Biochemist: The target is the bacterial secretion protein HlyD: MNYKTLTLTLLLGLATHTNLQAEEMMHHEGHDMSQTGEMSEQAAMVMTKGVITRLDEGSGKVGIKHEAIENLKMPAMTMVFRVADPALLQDLKVGDAVRFHAENPAGKLTVTAIQPQ

The starting nanobody is: EVQLLESGGGEVQPGGSLRLSCAASGFTLSDANMSWYRQAPGKQREWVSVINKAGETGQAESVKGRFTISRDNAKNTLYLQMSSLRAEDTAVYYCAKMWDESDEHYNNYWGQGTLVTVKP

In silico complex, binder last:
Amino acid sequence: MNYKTLTLTLLLGLATHTNLQAEEMMHHEGHDMSQTGEMSEQAAMVMTKGVITRLDEGSGKVGIKHEAIENLKMPAMTMVFRVADPALLQDLKVGDAVRFHAENPAGKLTVTAIQPQ
Amino acid sequence: EVQLLESGGGEVQPGGSLRLSCAASGFTLSDANMSWYRQAPGKQREWVSVINKAGETGQAESVKGRFTISRDNAKNTLYLQMSSLRAEDTAVYYCAKMWDESDEHYNNYWGQGTLVTVKP
Repeated sequence: MNYKTLTLTLLLGLATHTNLQAEEMMHHEGHDMSQTGEMSEQAAMVMTKGVITRLDEGSGKVGIKHEAIENLKMPAMTMVFRVADPALLQDLKVGDAVRFHAENPAGKLTVTAIQPQ
Repeated sequence: EVQLLESGGGEVQPGGSLRLSCAASGFTLSDANMSWYRQAPGKQREWVSVINKAGETGQAESVKGRFTISRDNAKNTLYLQMSSLRAEDTAVYYCAKMWDESDEHYNNYWGQGTLVTVKP
């Protein structure tokens, strides 16, 4: 099996500003705020502040009045985002101050991590 | 009544340019966050670019450096200047008045769209 290759792959994942040595490749969401280093670490480590303005857990959407999202070059505004996993919204409510990470895979603005402040 | 009317679509060769317009009525354009979206055949509508109330702009990575959103407040008109067009930019382009948290409606307002076709 390719276990040494997995280790070397993790080394290839280093880069910018928060960095990472994850044990596995996926995983980061949620609990690895201190971990700097998975292959997505540069973009995935950028957290943006905002306030929840709407929640639609059934359709997997969240409205956020957010500060500028630096990894997307998006200015401050209120927008509706898809969520990567509707379970991310379970403990949130309208009015909550949050930190979140958003990405734009294939042009679909998506929250991949979100937590209360 | 909010109305948005897009125009300026057409056929163009790869590498070409087009300027789309969106005439807005029923509200003052500079009081809203405004966006362009597009929908290619068989795909979901996707965000392209945005200009916020303060005039700051953003754009999707797929169009970065090639498309520029702007507005003319005297004409109440939003624009999308498109350059370096590629086949994957072929889509119906929609102007949108973005939902504002003070608005009782939960939805963006949309125009009917204008078709852009990039063909060799």

How does it sit?

Structural biologist: All structures and binding effects here are predicted, not measured. Numbering runs sequentially along each chain. In the binder's framework, Q44 hydrogen-bonds to target R82, E46 meets G107, and W47 lies against M74 and L109. In CDR2, V50, N52 and E56 surround target P75, with V50 also reaching M77. In CDR3, M98 rests on target M79, W99 covers T53, T78 and V80, and Y106 leans on R54 and hydrogen-bonds to it.

Biochemist: What does N52->Y + W99->Y do to the binder?

Structural biologist: It is inferior by the score to the parent, meaning the best design so far. No reliable pose emerges. Tyrosine may be too large to reproduce N52's hydrogen bond to the backbone of target A76, and too small to cover W99's patch, but either edit could be responsible.

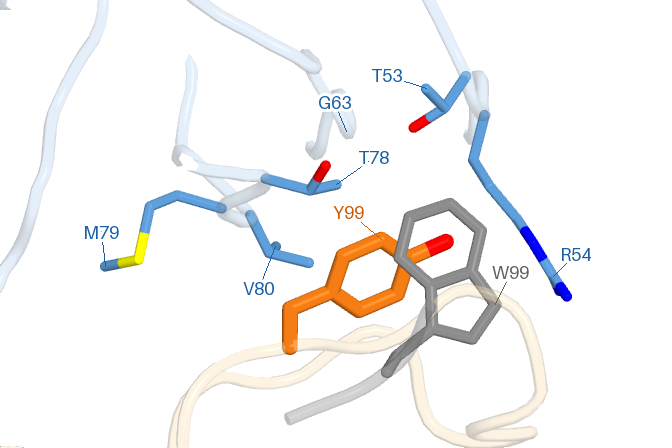
W99->Y near target T53, T78 and V80, with the old side chain gray, the new one orange and target residues blue. In every panel, a dashed line is a polar contact in that particular model; the text goes by what most predictions agree on, which may be fewer bonds.

Biochemist: And N33->V + N52->R + E104->M?

Structural biologist: This trial is also inferior, and its placement is uncertain. In the parent, CDR1's N33 only brushes target M77 and T78, and CDR3's E104 brushes R54. N52 is more closely engaged, so a long arginine might fit poorly beside target P75, though that edit is not isolated.

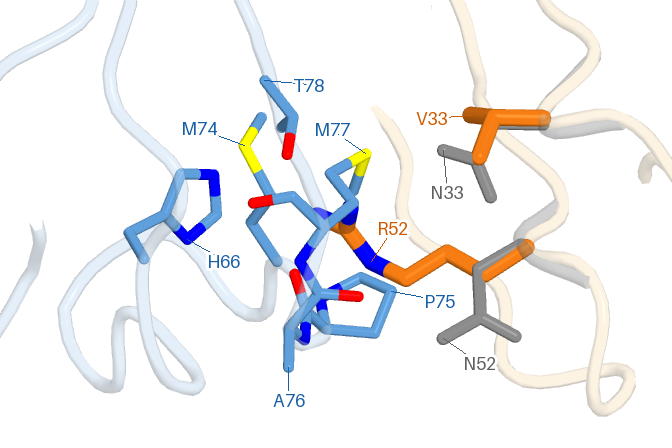
N52->R and N33->V laid onto the parent's pose, near target P75, A76, M77 and T78.

Biochemist: What about G58->T + D103->K?

Structural biologist: Inferior by the score. Binder G58, in CDR2, grazes target K73 and P75, while D103, in CDR3, grazes R54. Lysine would bring positive charge near that arginine, but without a dependable pose, repulsion is only a guess.

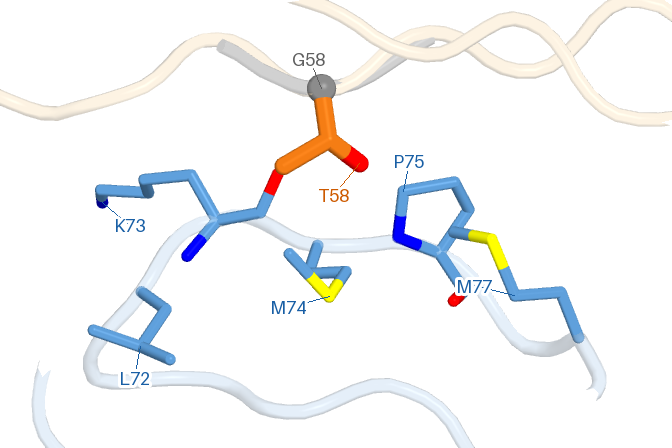
G58->T laid onto the parent's pose, near target K73, M74 and P75.

Biochemist: How does T57->V fare?

Structural biologist: It is about level with the parent, which stays. This CDR2 position goes from skimming target K73 and P75 to skimming only P75. Valine resembles threonine in shape, so the hydroxyl seems to matter little.

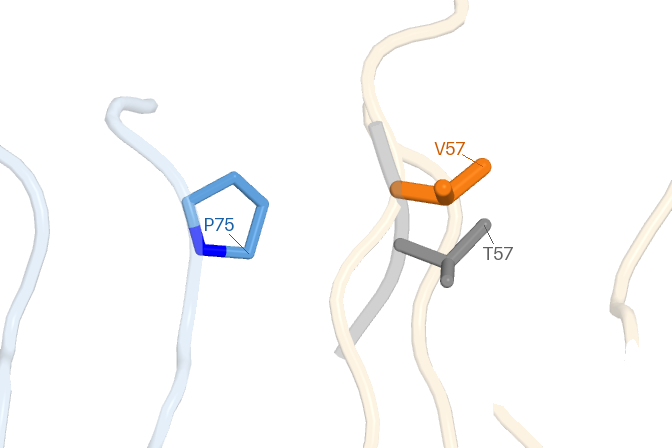
T57->V beside target P75.

Biochemist: What happens with D103->H + H105->G + Y106->F?

Structural biologist: The variant is superior by the score and becomes the parent. F106 gives up tyrosine's hydrogen bond to target R54 but settles against R54, D56, K61, V62, G63 and V80, with a backbone hydrogen bond to K61. G105 makes a backbone hydrogen bond to R54, which H105 hardly reached, while position 103 remains peripheral. Binder E101 also gains contact with target T53, and N107 hydrogen-bonds to K61. Glycine's flexibility may let the loop seat a nonpolar ring against the target's strands, but the credit belongs to the edits as a set.

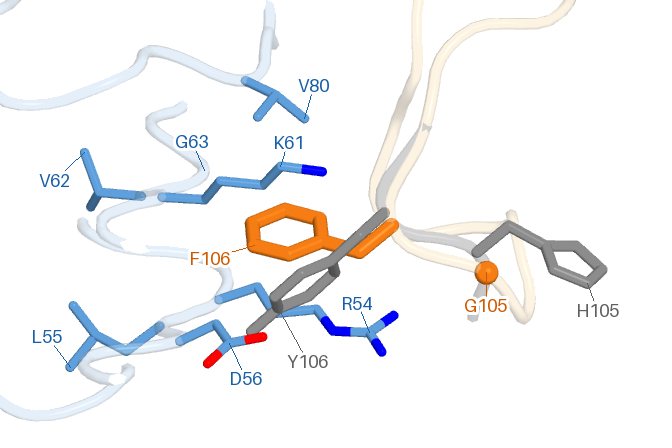
Y106->F and H105->G, with the old binder laid onto the new pose, near target R54, D56, K61 and V80.

Biochemist: And N33->Q + G58->Y on that parent?

Structural biologist: Far inferior, with no trustworthy pose. Binder N33 now rests on target M77, where a longer amide might crowd, and tyrosine adds considerable bulk near target K73 and P75. Their effects cannot be separated.

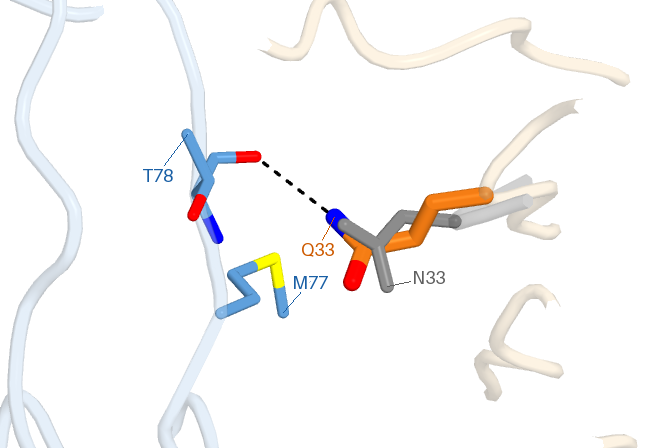
N33->Q beside target M77 and T78.

Biochemist: What does W99->E + E101->N give?

Structural biologist: A far inferior design by the score. The parent's W99 spreads across target R54, G63, T78, M79 and V80, whereas glutamate merely grazes the last three. N101 loses hold of target T53. Binder F106 also loses its contact with G63 and its backbone bond to K61, suggesting that these parts of CDR3 support one another.

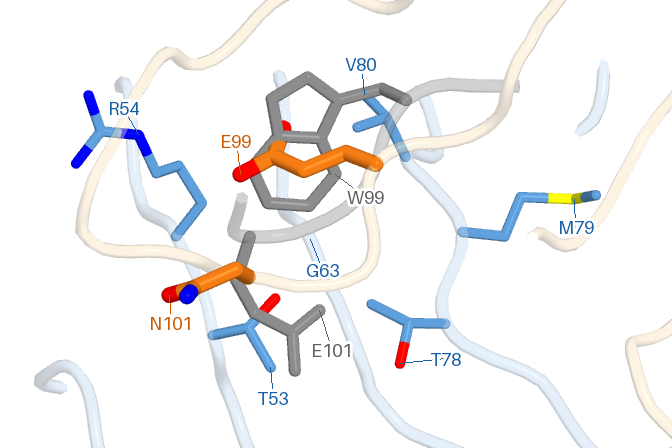
W99->E and E101->N near target T53, R54, T78, M79 and V80.

Biochemist: How about G58->S alone?

Structural biologist: That is inferior to the parent. Glycine's faint contacts with target K73 and P75 disappear, which hardly explains the result. Perhaps the binder needs glycine's backbone freedom or small size here, a reading consistent with the threonine and tyrosine trials.

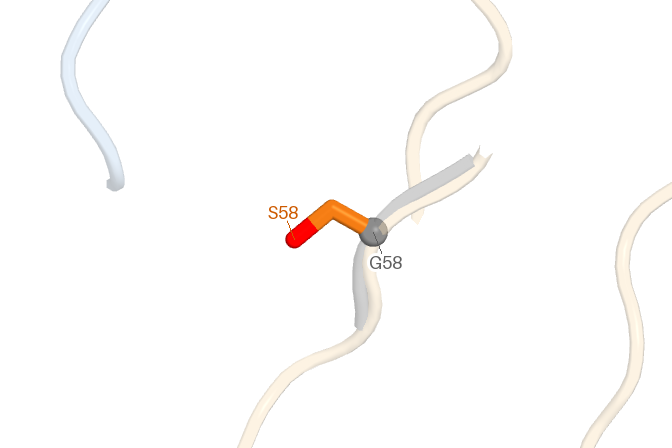
G58->S, with the old binder laid onto the new pose and no target residue close enough to draw.

Biochemist: And T57->K + F106->R + N107->T?

Structural biologist: By the score, it is far inferior. K57 stays at the fringe near target K73 and P75, but neither R106 nor T107 keeps a stable contact, and binder W99 slips from target G63 and M79. Arginine plausibly suits the phenylalanine's site poorly, since target R54 and K61 are both positive, though the other edits may contribute.

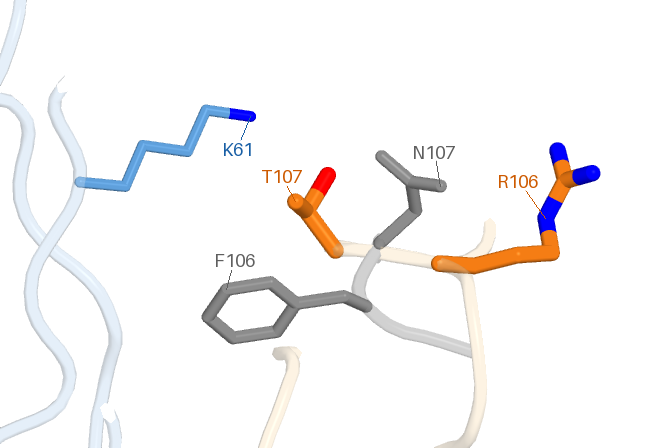
F106->R and N107->T near target K61, with the old binder laid onto the new pose.

Biochemist: What about H103->D?

Structural biologist: It is superior by the score, so the starting aspartate returns in the new parent, alongside G105 and F106. Where histidine only brushed target R54, D103 makes a backbone hydrogen bond to it. Aspartate may favor the necessary turn while complementing the arginine's charge. The earlier gain thus appears to have come despite the histidine.

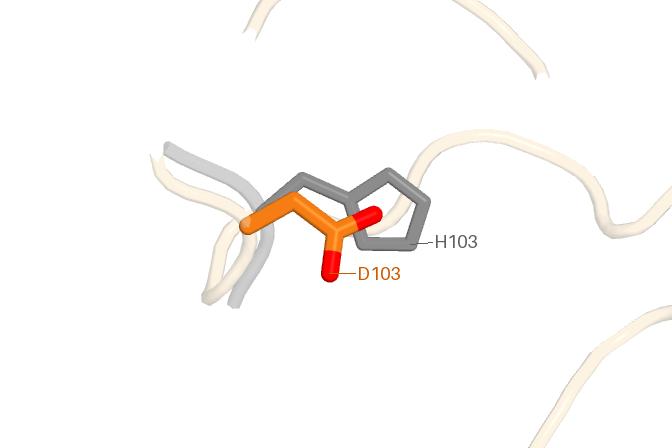
H103->D, with the old binder laid onto the new pose and no target residue near enough to show.

Biochemist: How does N107->V compare?

Structural biologist: It comes out inferior. Valine's side chain cannot make asparagine's hydrogen bond to target K61, and it finds no lasting contact instead. Binder M98 also shifts from target M79 to M77, which N52 leaves. A polar group seems preferable beside this lysine.

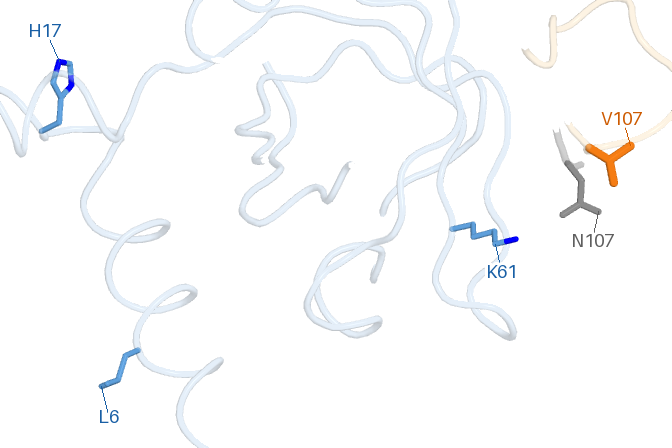
N107->V with target L6, H17 and K61.

Biochemist: And A32->S + W99->F + E101->P?

Structural biologist: Far inferior by the score. Position 32, in CDR1, stays off the interface. F99 keeps most of tryptophan's contacts but loses target T78, while P101 retains T53 and adds T78 and a backbone hydrogen bond to R54. The contacts do not explain so large a drop, although a smaller ring or a stiffer loop might.

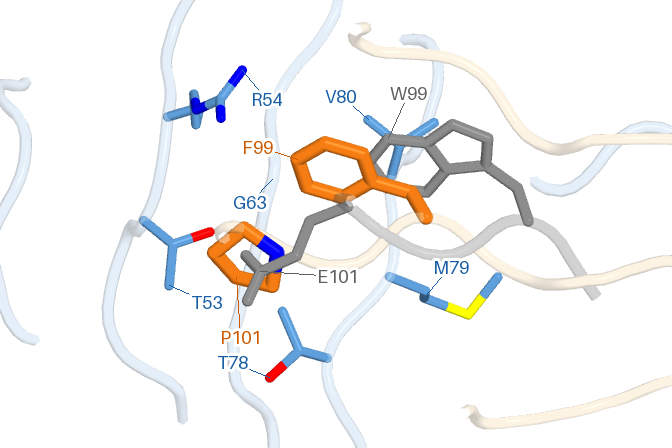
W99->F and E101->P near target T53, R54, T78 and V80.

Biochemist: What does D103->V do?

Structural biologist: It leaves the design far inferior to the parent. The backbone bonds from binder positions 103 and 105 to target R54 vanish, as do N107's bond to K61 and W99's contact with M79. Uncharged, branched valine probably disturbs the loop's shape. A side chain can matter even when its residue bonds through the backbone.

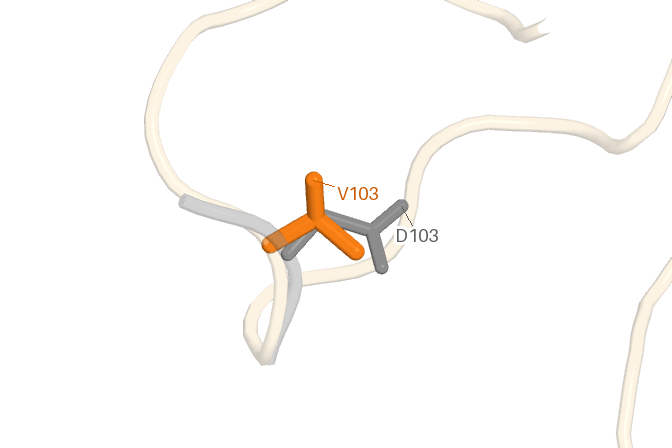
D103->V, with no target residue close enough to draw.

Biochemist: How about T57->S + N107->D?

Structural biologist: This pair is superior by the score, and both edits carry forward. S57 skims target K73 and P75 as threonine did. D107 loses the hydrogen bond to target K61 and touches it only lightly, so the contacts do not account for the gain. Attraction between aspartate and lysine is plausible, but serine may contribute too.

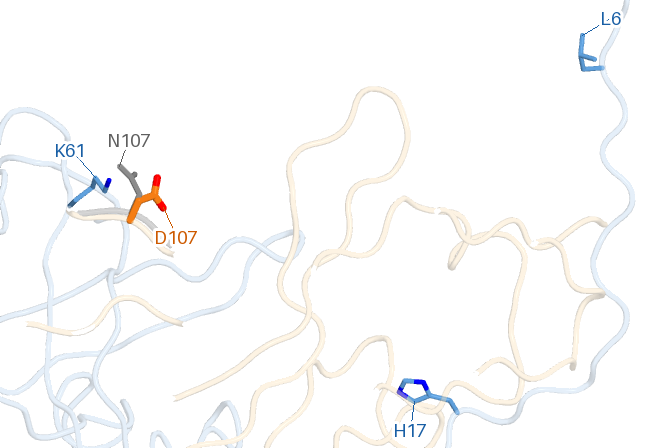
N107->D with target L6, H17 and K61.

Biochemist: And F106->E?

Structural biologist: That trial is far inferior. The ring's whole footprint, from target R54 and K61 across to V80, is lost. The binder adopts a different pose, with E106 making a backbone hydrogen bond to target R82. Together with the arginine trial, this suggests the site prefers a nonpolar ring to either charge.

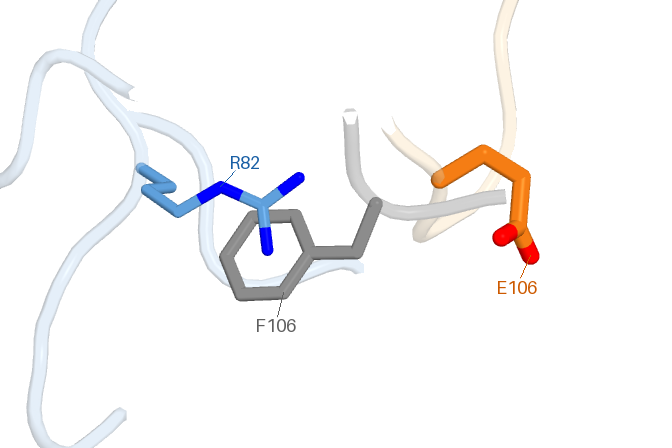
F106->E near target R82, with the old binder laid onto the new pose.

Biochemist: What about V50->F + E101->D + D103->L?

Structural biologist: Far inferior by the score, and no pose is convincing. Phenylalanine may overfill V50's place against target P75 and M77. The shorter D101 may not reach target T53, and leucine removes the aspartate favored near R54. Any of these could matter.

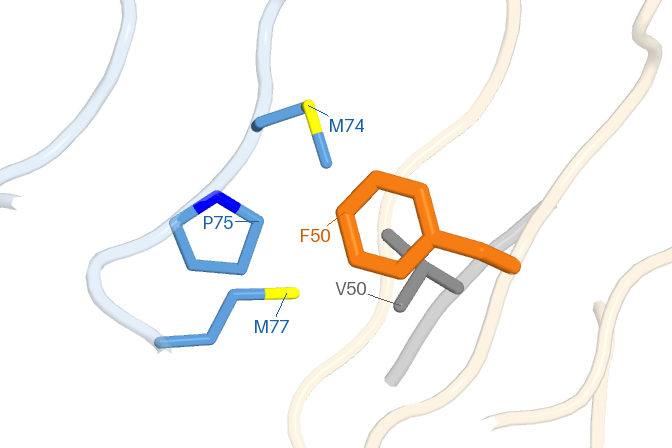
V50->F near target M74, P75 and M77.

Biochemist: Which design is best overall?

Structural biologist: The one carrying T57->S + H105->G + Y106->F + N107->D: EVQLLESGGGEVQPGGSLRLSCAASGFTLSDANMSWYRQAPGKQREWVSVINKAGESGQAESVKGRFTISRDNAKNTLYLQMSSLRAEDTAVYYCAKMWDESDEGFDNYWGQGTLVTVKP

It is far superior to the start by the score, and its interface is confidently predicted.

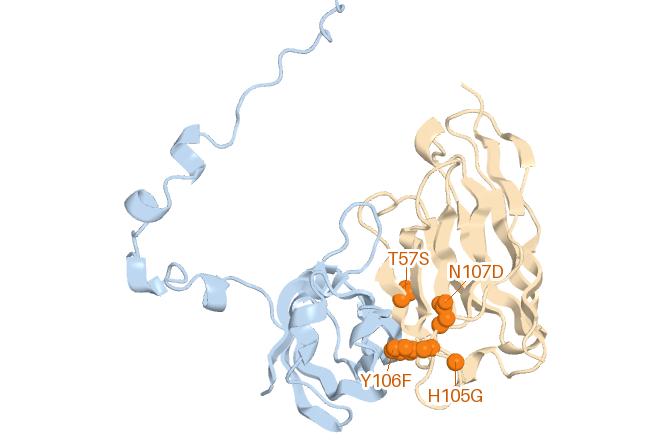
The whole final complex, with the target pale blue, the binder pale orange and side chains that differ from the start as orange spheres.

Biochemist: So what does this target want from a binder?

Structural biologist: The predictions favor aromatic side chains in CDR3 against the target's strands: W99 over T53, T78, M79 and V80, and F106 among R54, K61 and G63. Between them, binder E101, D103, E104 and G105 make backbone hydrogen bonds to target R54, with aspartate preferred at 103. Position 107 appears to suit asparagine or aspartate near target K61.

Elsewhere, the favored design keeps hydrophobic W47, V50 and M98 on the target's methionine-rich surface, and compact amides at 33 and 52 beside M77, though no trial isolates these. Binder position 57 looks tolerant, while 58 does best as glycine. The predictions disfavor charge at 106 and valine at 103 or 107 and, less certainly because the edits come in groups, replacing W99 or enlarging residues 33, 50 and 52.